# Side-chain swaps in a minibinder against FlgB

The binder covered a largely helical face of FlgB, a flagellar basal body rod protein from Actinomycetota, where nonpolar side chains lay among polar and charged ones. Every structure and binding effect described here was computed, and none was measured.

Target sequence: MSGVNLGDGVFDVTSYAMTGLTRRAELRANNIANAETPNFRAKTVDFESILSQRLRSGEVADLGMGPAGIETLRDNYVDVNGNSVDLEVETTEMIQDNLMFQAVINGFNYKADVLRSAIGGR

Starting binder, 82 residues: SKKKKKKKSSDDDDDDDLKIILEIWDAMQKIWKKAKKKIKKVWKKARKDGESRAKTAKKIEKVEEDMNKAKKAAIAKIFANA

Structure prediction before any mutation:
């Protein structure tokens, strides 16, 4: 259905952000599930830096083709069992991600509303 | 100043759309930065005072409520200027 998504930059940004947020949610779920697993090291992904850079430059067309952010070990204290999960950090990130999901959805809905008005002649 | 001769195309409309998306994105980052500071203070005080998880959760919910109000206001302002 190429006519619905005509390579619009908003679609590329939305796809990249949703992929990054989804991956970060997956990592968060794994971190929480392993909060007491010996030698488990918590991970995260930083997709916001790349997205911010691309938005400012306007070079967004290739976002959907690249990685969904940079996966890194969290910079957390490693306990005596070799575990680095910090549930306060995970909870705080979940709140961040809820906000970022809303930002992405509102940007997408803005574009959808613009297209609906142009198509409808209203 | 450098002048680039642009072909007149729909690509200019895409730049305007991306500028609106950037405004939303930047506003959310700013709102998050403020909320994150408050959340960190809530966690720190809860640990220091031995606060119950239920009471701490209510404080976090209040920060989220304030954050969502700021989000709605910022988005409404951005769309009114678009």
């Amino acid at each position: 259905m190429s006519g619905v998504n005509l390579g619009d930059g908003v679609f590329d940004v939305t796809s990249y952000a949703m992929t990054g947020l989804t991956r970060r949610a997956e990592l968060r779920a794994n971190n929480i599930a392993n909060a007491e697993t010996p030698n488990f090291r918590a991970k995260t992904v930083d997709f916001e830096s790349i997205l911010s850079q691309r938005l400012r430059s306007g070079e967004v067309a290739d976002l959907g083709m690249g990685p969904a952010g940079i996966e890194t070990l969290r910079d957390n204290y490693v306990d005596v069992n070799g575990n680095s999960v910090d549930l306060e950090v995970e909870t705080t990130e979940m709140i961040q991600d809820n906000l970022m999901f809303q930002a992405v959805i509102n940007g997408f809905n803005y574009k959808a509303d613009v297209l609906r008005s142009a198509i409808g002649g209203r | 100043s450098k002048k680039k001769k642009k072909k007149k195309s729909s690509d200019d409309d895409d730049d305007d759309d991306l500028k609106i998306i950037l405004e939303i994105w930047d506003a959310m980052q700013k709102i998050w930065k403020k909320a994150k500071k408050k959340i960190k203070k809530v966690w720190k005080k809860a640990r220091k005072d031995g606060e119950s998880r239920a009471k701490t959760a209510k404080k976090i919910e209040k920060v989220e409520e304030d954050m969502n109000k700021a989000k709605k206001a910022a988005i409404a302002k951005i769309f009114a200027n678009a």

The binder met this face with its second and third helices. A script made each variant by swapping binder residues in the parent, the best design up to that point. Swaps were carried forward only where stated.

## The center of helix 2

The first variant combined Trp25 to Phe with Phe79 to Met. Trp25 had lain against the target's Phe47, Glu48, Leu51, Leu55 and Met100 and hydrogen-bonded to Ser52, while Phe79 touched target Tyr110. The swaps shifted predicted binding very unfavorably. Met79 still met Tyr110, but Phe25 lost Phe47 and the hydrogen bond. A smaller ring without an NH donor may have suited this site poorly, though either swap could be responsible.

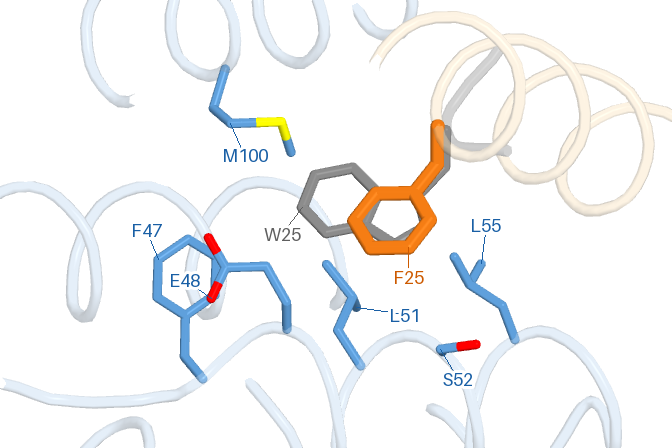
Trp25 to Phe near target Phe47, Ser52 and Met100, with the old side chain gray, the new one orange and target residues blue. The close-ups each come from a single predicted structure, whose polar contacts are dashed; the text counts only contacts that most of the models share.

Next came Ile21 to Phe and Leu22 to Lys. Ile21 had touched target Val10, Leu55 and Gly107, and Leu22 target Leu55 and Arg56. The binder was now predicted to bind more readily, and both swaps were carried forward. Lys22 kept the same partners, whereas Phe21 exchanged Val10 for Val13 and Val104. The ring plausibly filled the nonpolar hollow beside Gly107 more completely.

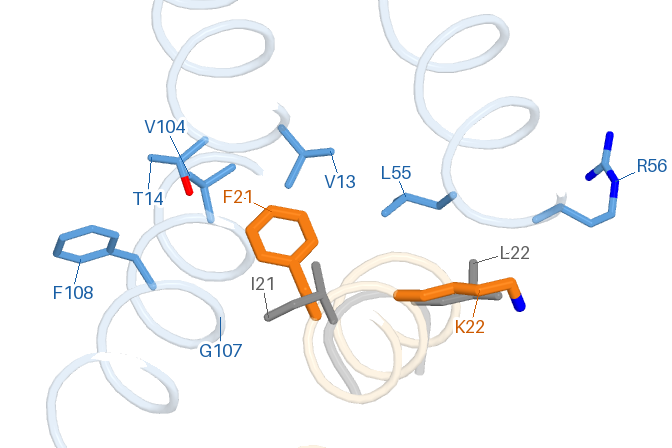
Ile21 to Phe and Leu22 to Lys beside target Val13, Leu55, Arg56 and Val104.

Leu18 to Pro was paired with Phe21 to Asn, in that hollow. Leu18 had rested on target Gly9, Val13, Leu55 and Val60. This variant was a far worse predicted binder than the parent and could not be placed reliably. Proline disrupts helices and asparagine is costly to bury, so either might explain the loss.

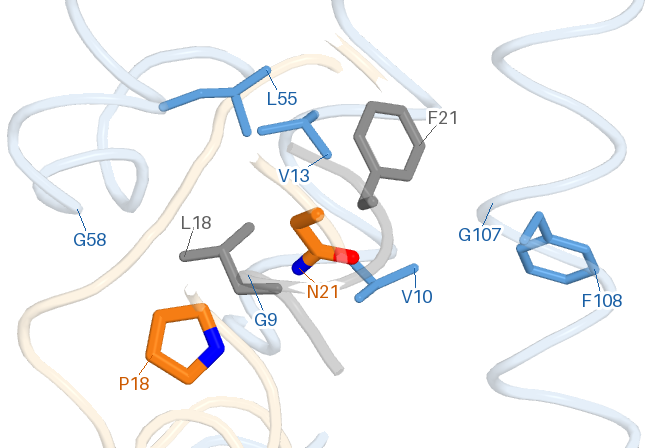
Leu18 to Pro and Phe21 to Asn, overlaid on the parent's pose near target Val10, Val13 and Leu55.

Phe21 to Asn was then combined with Ala82 to Ile, at the terminal residue touching target Tyr110. Modeling suggested a large loss of affinity, again without a dependable pose. The shared Asn21 was the likelier cause.

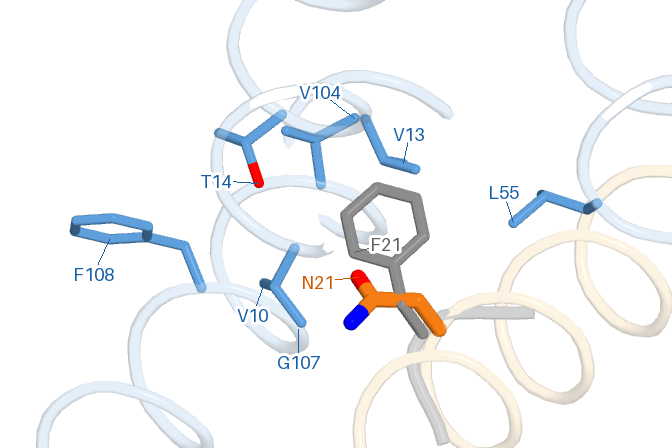
Phe21 to Asn among target Val13, Leu55, Val104 and Gly107.

## The flanks of the interface and helix 3

Asp17 to Asn and Glu64 to Thr replaced a salt-bridge partner of target Lys111 and a neighbor of target Ile95, respectively. They left predicted binding about where it was. Asn17 touched Lys111 without the charge pairing, and Thr64 only grazed Ile95, suggesting that neither original interaction was essential.

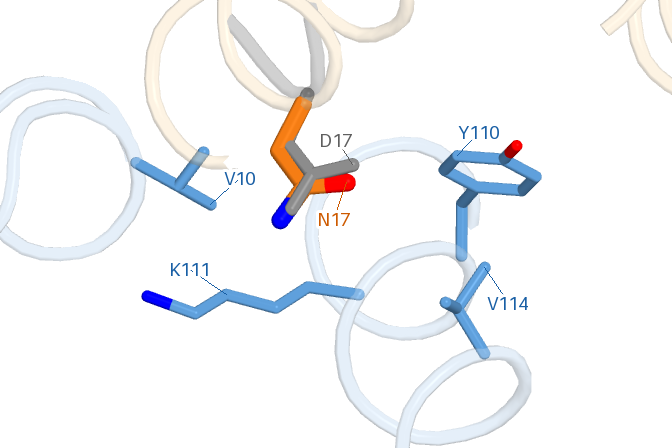
Asp17 to Asn near target Tyr110 and Lys111.

Another variant carried Arg47 to Leu and Ile60 to Arg. Arg47 had formed a salt bridge with target Glu88, while Ile60 only brushed target Ile95. The binder was predicted to bind far less readily, and its placement became uncertain. Losing the bridge or putting charge at a possibly buried position could each account for this.

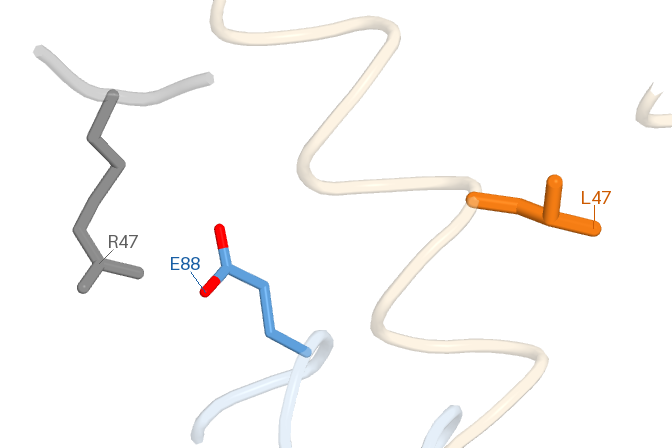
Arg47 to Leu, overlaid on the parent's pose beside target Glu88.

Ile31 to Asn accompanied Lys71 to Leu. Ile31 had grazed target Leu99, and Lys71 had lain against target Leu99 and Gln102. The variant was a much poorer predicted binder than the parent. Asn31 made no lasting contact, Leu71 only brushed its partners, and binder Trp32 lost target Met100. A polar residue at 31 may have unsettled the binder's own packing.

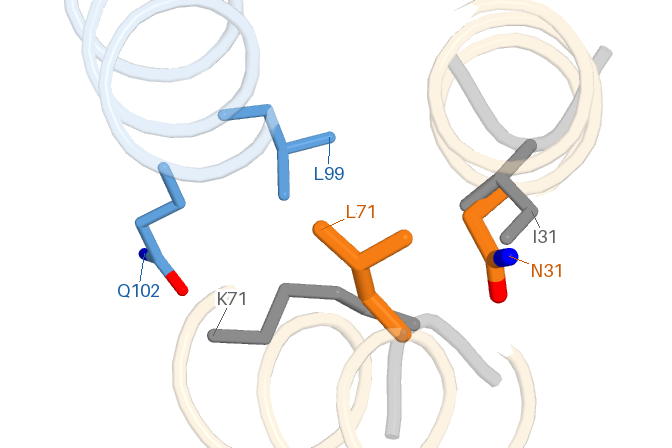
Ile31 to Asn and Lys71 to Leu near target Leu99 and Gln102.

Leu18 to Ile was tested with Trp32 to Gln. Leu18 bordered the hollow, and Trp32 had covered target Thr92, Ile95, Gln96 and Met100. Modeled affinity fell sharply. Ile18 retained only target Gly9, and Gln32 skimmed target Gln96, Asp97 and Met100. Reduced nonpolar coverage at either site probably contributed.

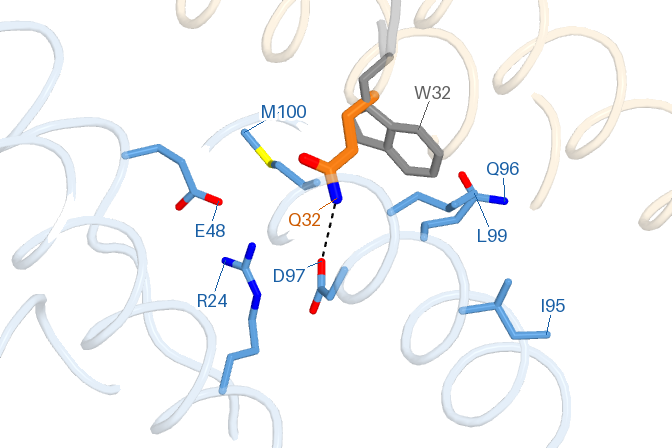
Trp32 to Gln near target Ile95, Gln96, Asp97 and Met100.

Glu64 to Lys and Phe79 to Tyr altered residues resting on target Ile95 and Tyr110, respectively. Predicted binding stayed about level. Both contacts persisted, and Tyr79 added a hydrogen bond to the backbone of target Asn106 without evident benefit. Charge at 64 appeared to matter little.

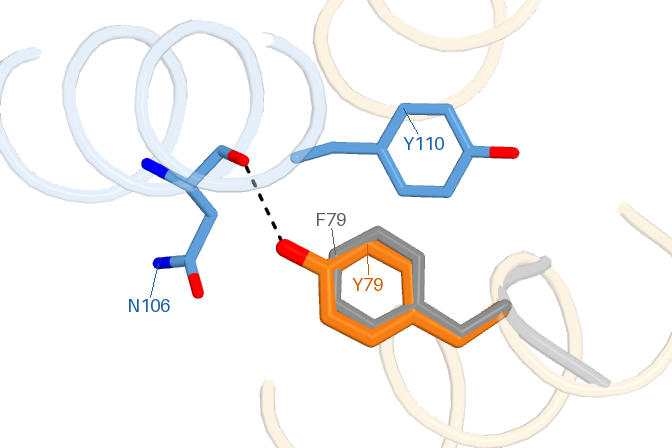
Phe79 to Tyr beside target Asn106 and Tyr110.

Lys71 to Leu, beside target Leu99 and Gln102, was next paired with Lys72 to Ser, which had no regular target partner. The binder was now expected to bind more readily, and both swaps entered the parent. Leu71 packed against both neighbors and reached target Ala103, while binder Gln29 gained a hydrogen bond to target Ser52. Leucine plausibly suited this nonpolar patch, pointing to Asn31 in the earlier loss, although Ser72 may have helped indirectly.

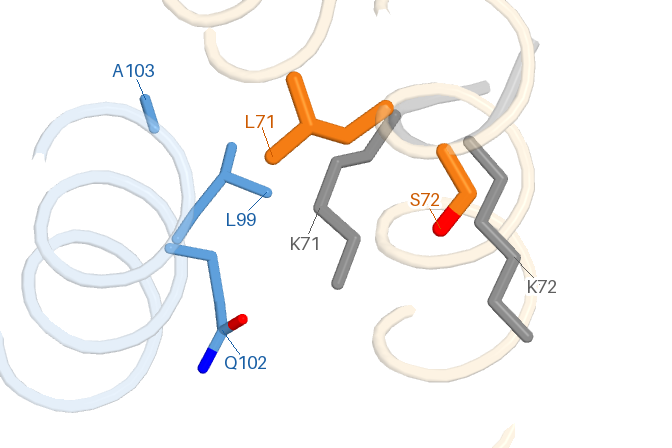
Lys71 to Leu and Lys72 to Ser, with target Leu99, Gln102 and Ala103.

## The tryptophans and their neighbors

Trp25 to Phe and Trp32 to Gln were then combined. In this parent, Trp25 bonded to target Ser52 amid Leu51, Leu55, Met100 and Val104, and Trp32 covered target Thr92, Ile95 and Gln96. The variant was a worse predicted binder. Phe25 kept only Leu51 and Met100, while Gln32 hydrogen-bonded to Gln96 and touched target Leu99. Lost ring surface was a likely cause, though the contacts did not clearly explain why the decline was milder than in earlier variants with either swap.

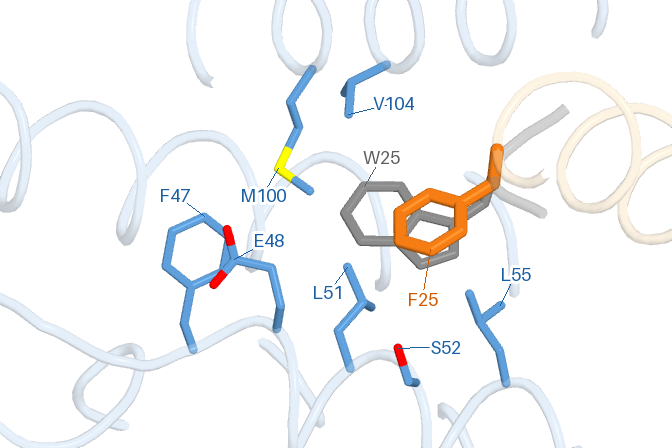
Trp25 to Phe near target Leu51, Ser52, Met100 and Val104.

Ile20 to Val and Ile31 to Val shortened side chains that touched target Tyr110 and grazed target Leu99, respectively. Modeling suggested that the binder retained its affinity. Both contacts survived, so a slightly smaller nonpolar residue apparently sufficed.

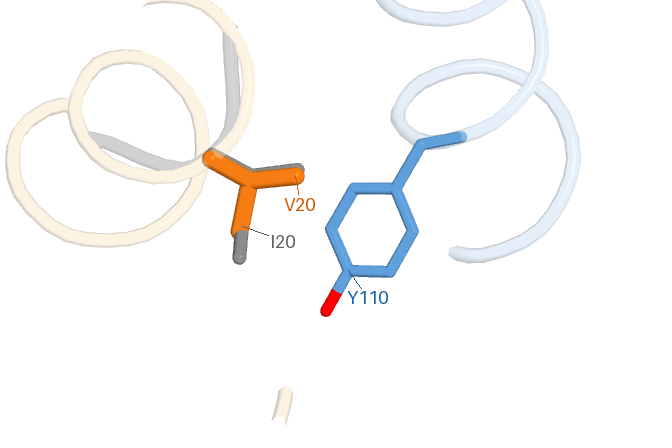
Ile20 to Val beside target Tyr110.

Lys7 to Tyr, in helix 1 and without a steady target partner, was joined by Trp32 to Gln, over target Thr92, Ile95 and Gln96. Predicted binding shifted very unfavorably. Tyr7 found no partner either, Gln32 touched only target Met100, and the binder moved on the surface. This implicated Trp32 as an anchor.

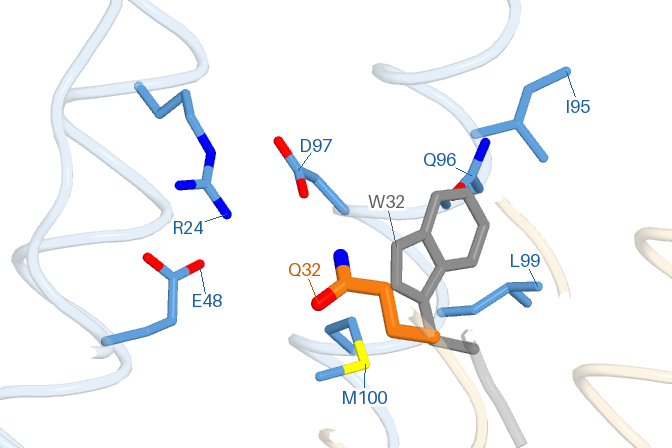
Trp32 to Gln with target Ile95, Gln96 and Met100.

Trp32 to Phe, on the same patch, came with Glu64 to Asn, beside target Ile95. The binder was predicted to bind much less readily. Phe32 met only target Met100, Asn64 made glancing contacts, and binder Phe21 lost target Val104 and Gly107. Since position 64 had tolerated other swaps, the smaller ring was the likelier cause.

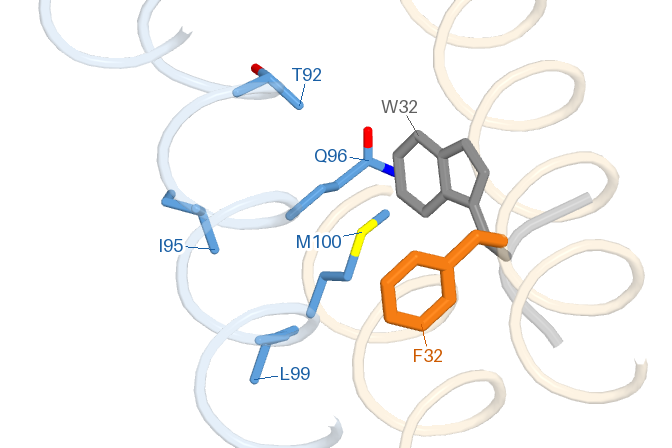
Trp32 to Phe near target Thr92, Ile95 and Met100.

## Along the length of helix 2

Asp17 to Met was paired with Trp43 to Lys. Asp17 had bridged to target Lys111, while Trp43 lay on target Glu88 and Thr91 and hydrogen-bonded to Thr92. The variant was a far worse predicted binder, with no trustworthy pose. The Lys111 bridge had seemed dispensable, which cast more suspicion on losing the ring.

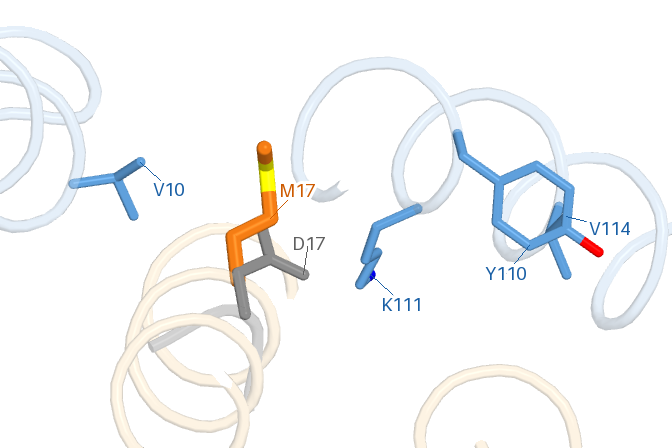
Asp17 to Met near target Tyr110 and Lys111.

Lys22 to Leu, against target Leu55 and Arg56, was combined with Trp43 to Tyr, over target Glu88, Thr91 and Thr92. Modeled affinity was essentially retained. Leu22 kept both partners and Tyr43 only Glu88, so an aromatic ring at 43 may have sufficed without the hydrogen bond. The tolerated return to Leu22 also suggested that Phe21 had driven the earlier gain.

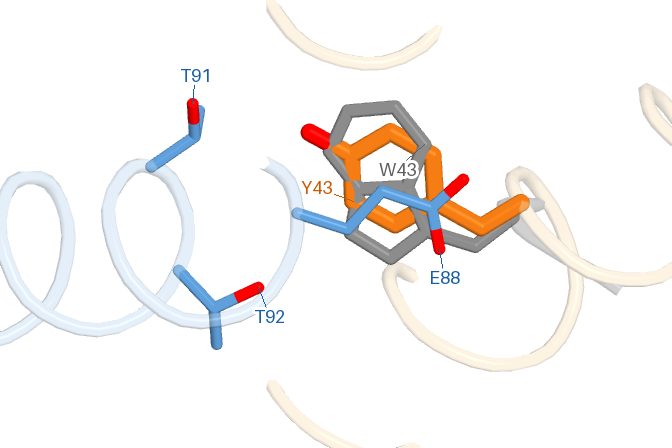
Trp43 to Tyr beside target Glu88, Thr91 and Thr92.

Lys22 to Glu and Leu71 to Pro changed residues touching target Leu55 and Arg56, and target Leu99, Gln102 and Ala103, respectively. Predicted binding deteriorated greatly. Glu22 kept only Leu55, despite Arg56's opposite charge, and Pro71 only Gln102. Proline probably distorted helix 3, though its effect was not isolated.

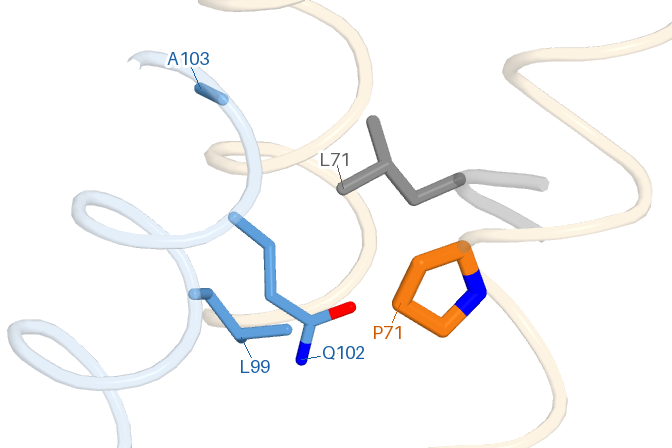
Leu71 to Pro near target Leu99, Gln102 and Ala103.

Ser9 to Gly, with no steady target contact, accompanied Phe21 to Asn, among target Val10, Val13, Leu55, Val104 and Gly107. The binder was expected to bind far less readily. Gly9 of the binder remained uninvolved, and Asn21 touched only Gly107. As in the other Asn21 variants, a small polar group seemingly could not fill the hollow.

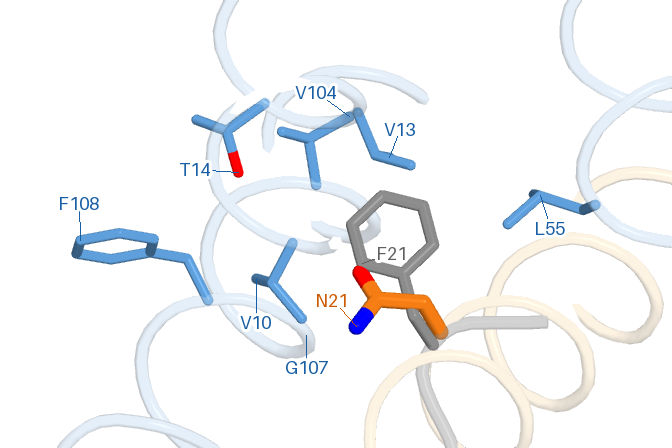
Phe21 to Asn with target Val10, Val13, Leu55, Val104 and Gly107.

## The interface as a whole

The best design carried Ile21 to Phe, Leu22 to Lys, Lys71 to Leu and Lys72 to Ser. It was predicted to bind far better than the starting design, with a confidently modeled interface.

Final binder: SKKKKKKKSSDDDDDDDLKIFKEIWDAMQKIWKKAKKKIKKVWKKARKDGESRAKTAKKIEKVEEDMNKALSAAIAKIFANA

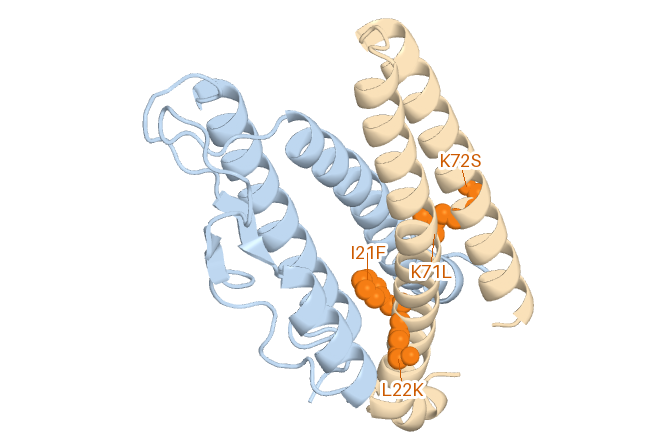
The final complex, with the target pale blue, the binder pale orange and side chains differing from the start as orange spheres.

Because swaps came in pairs, preferences at single positions remained inferences. The predictions favored large aromatic residues along binder helix 2: phenylalanine at 21 between target Val13, Leu55 and Val104, tryptophan at 25 beside target Ser52 and Met100, tryptophan at 32 over target Ile95, and tryptophan or tyrosine at 43 near target Glu88. They also favored leucine at 71 against target Leu99 and Ala103, and supported keeping Leu18, Arg47, Ile60 and a nonpolar residue at 31.

Binder positions 17, 20, 22, 64 and 79 each accepted some substitution. The predictions argued against shrinking the rings at 21, 25 and 32, placing polar residues at 21, 31 or 32, putting lysine at 43, and introducing proline into either contacting helix.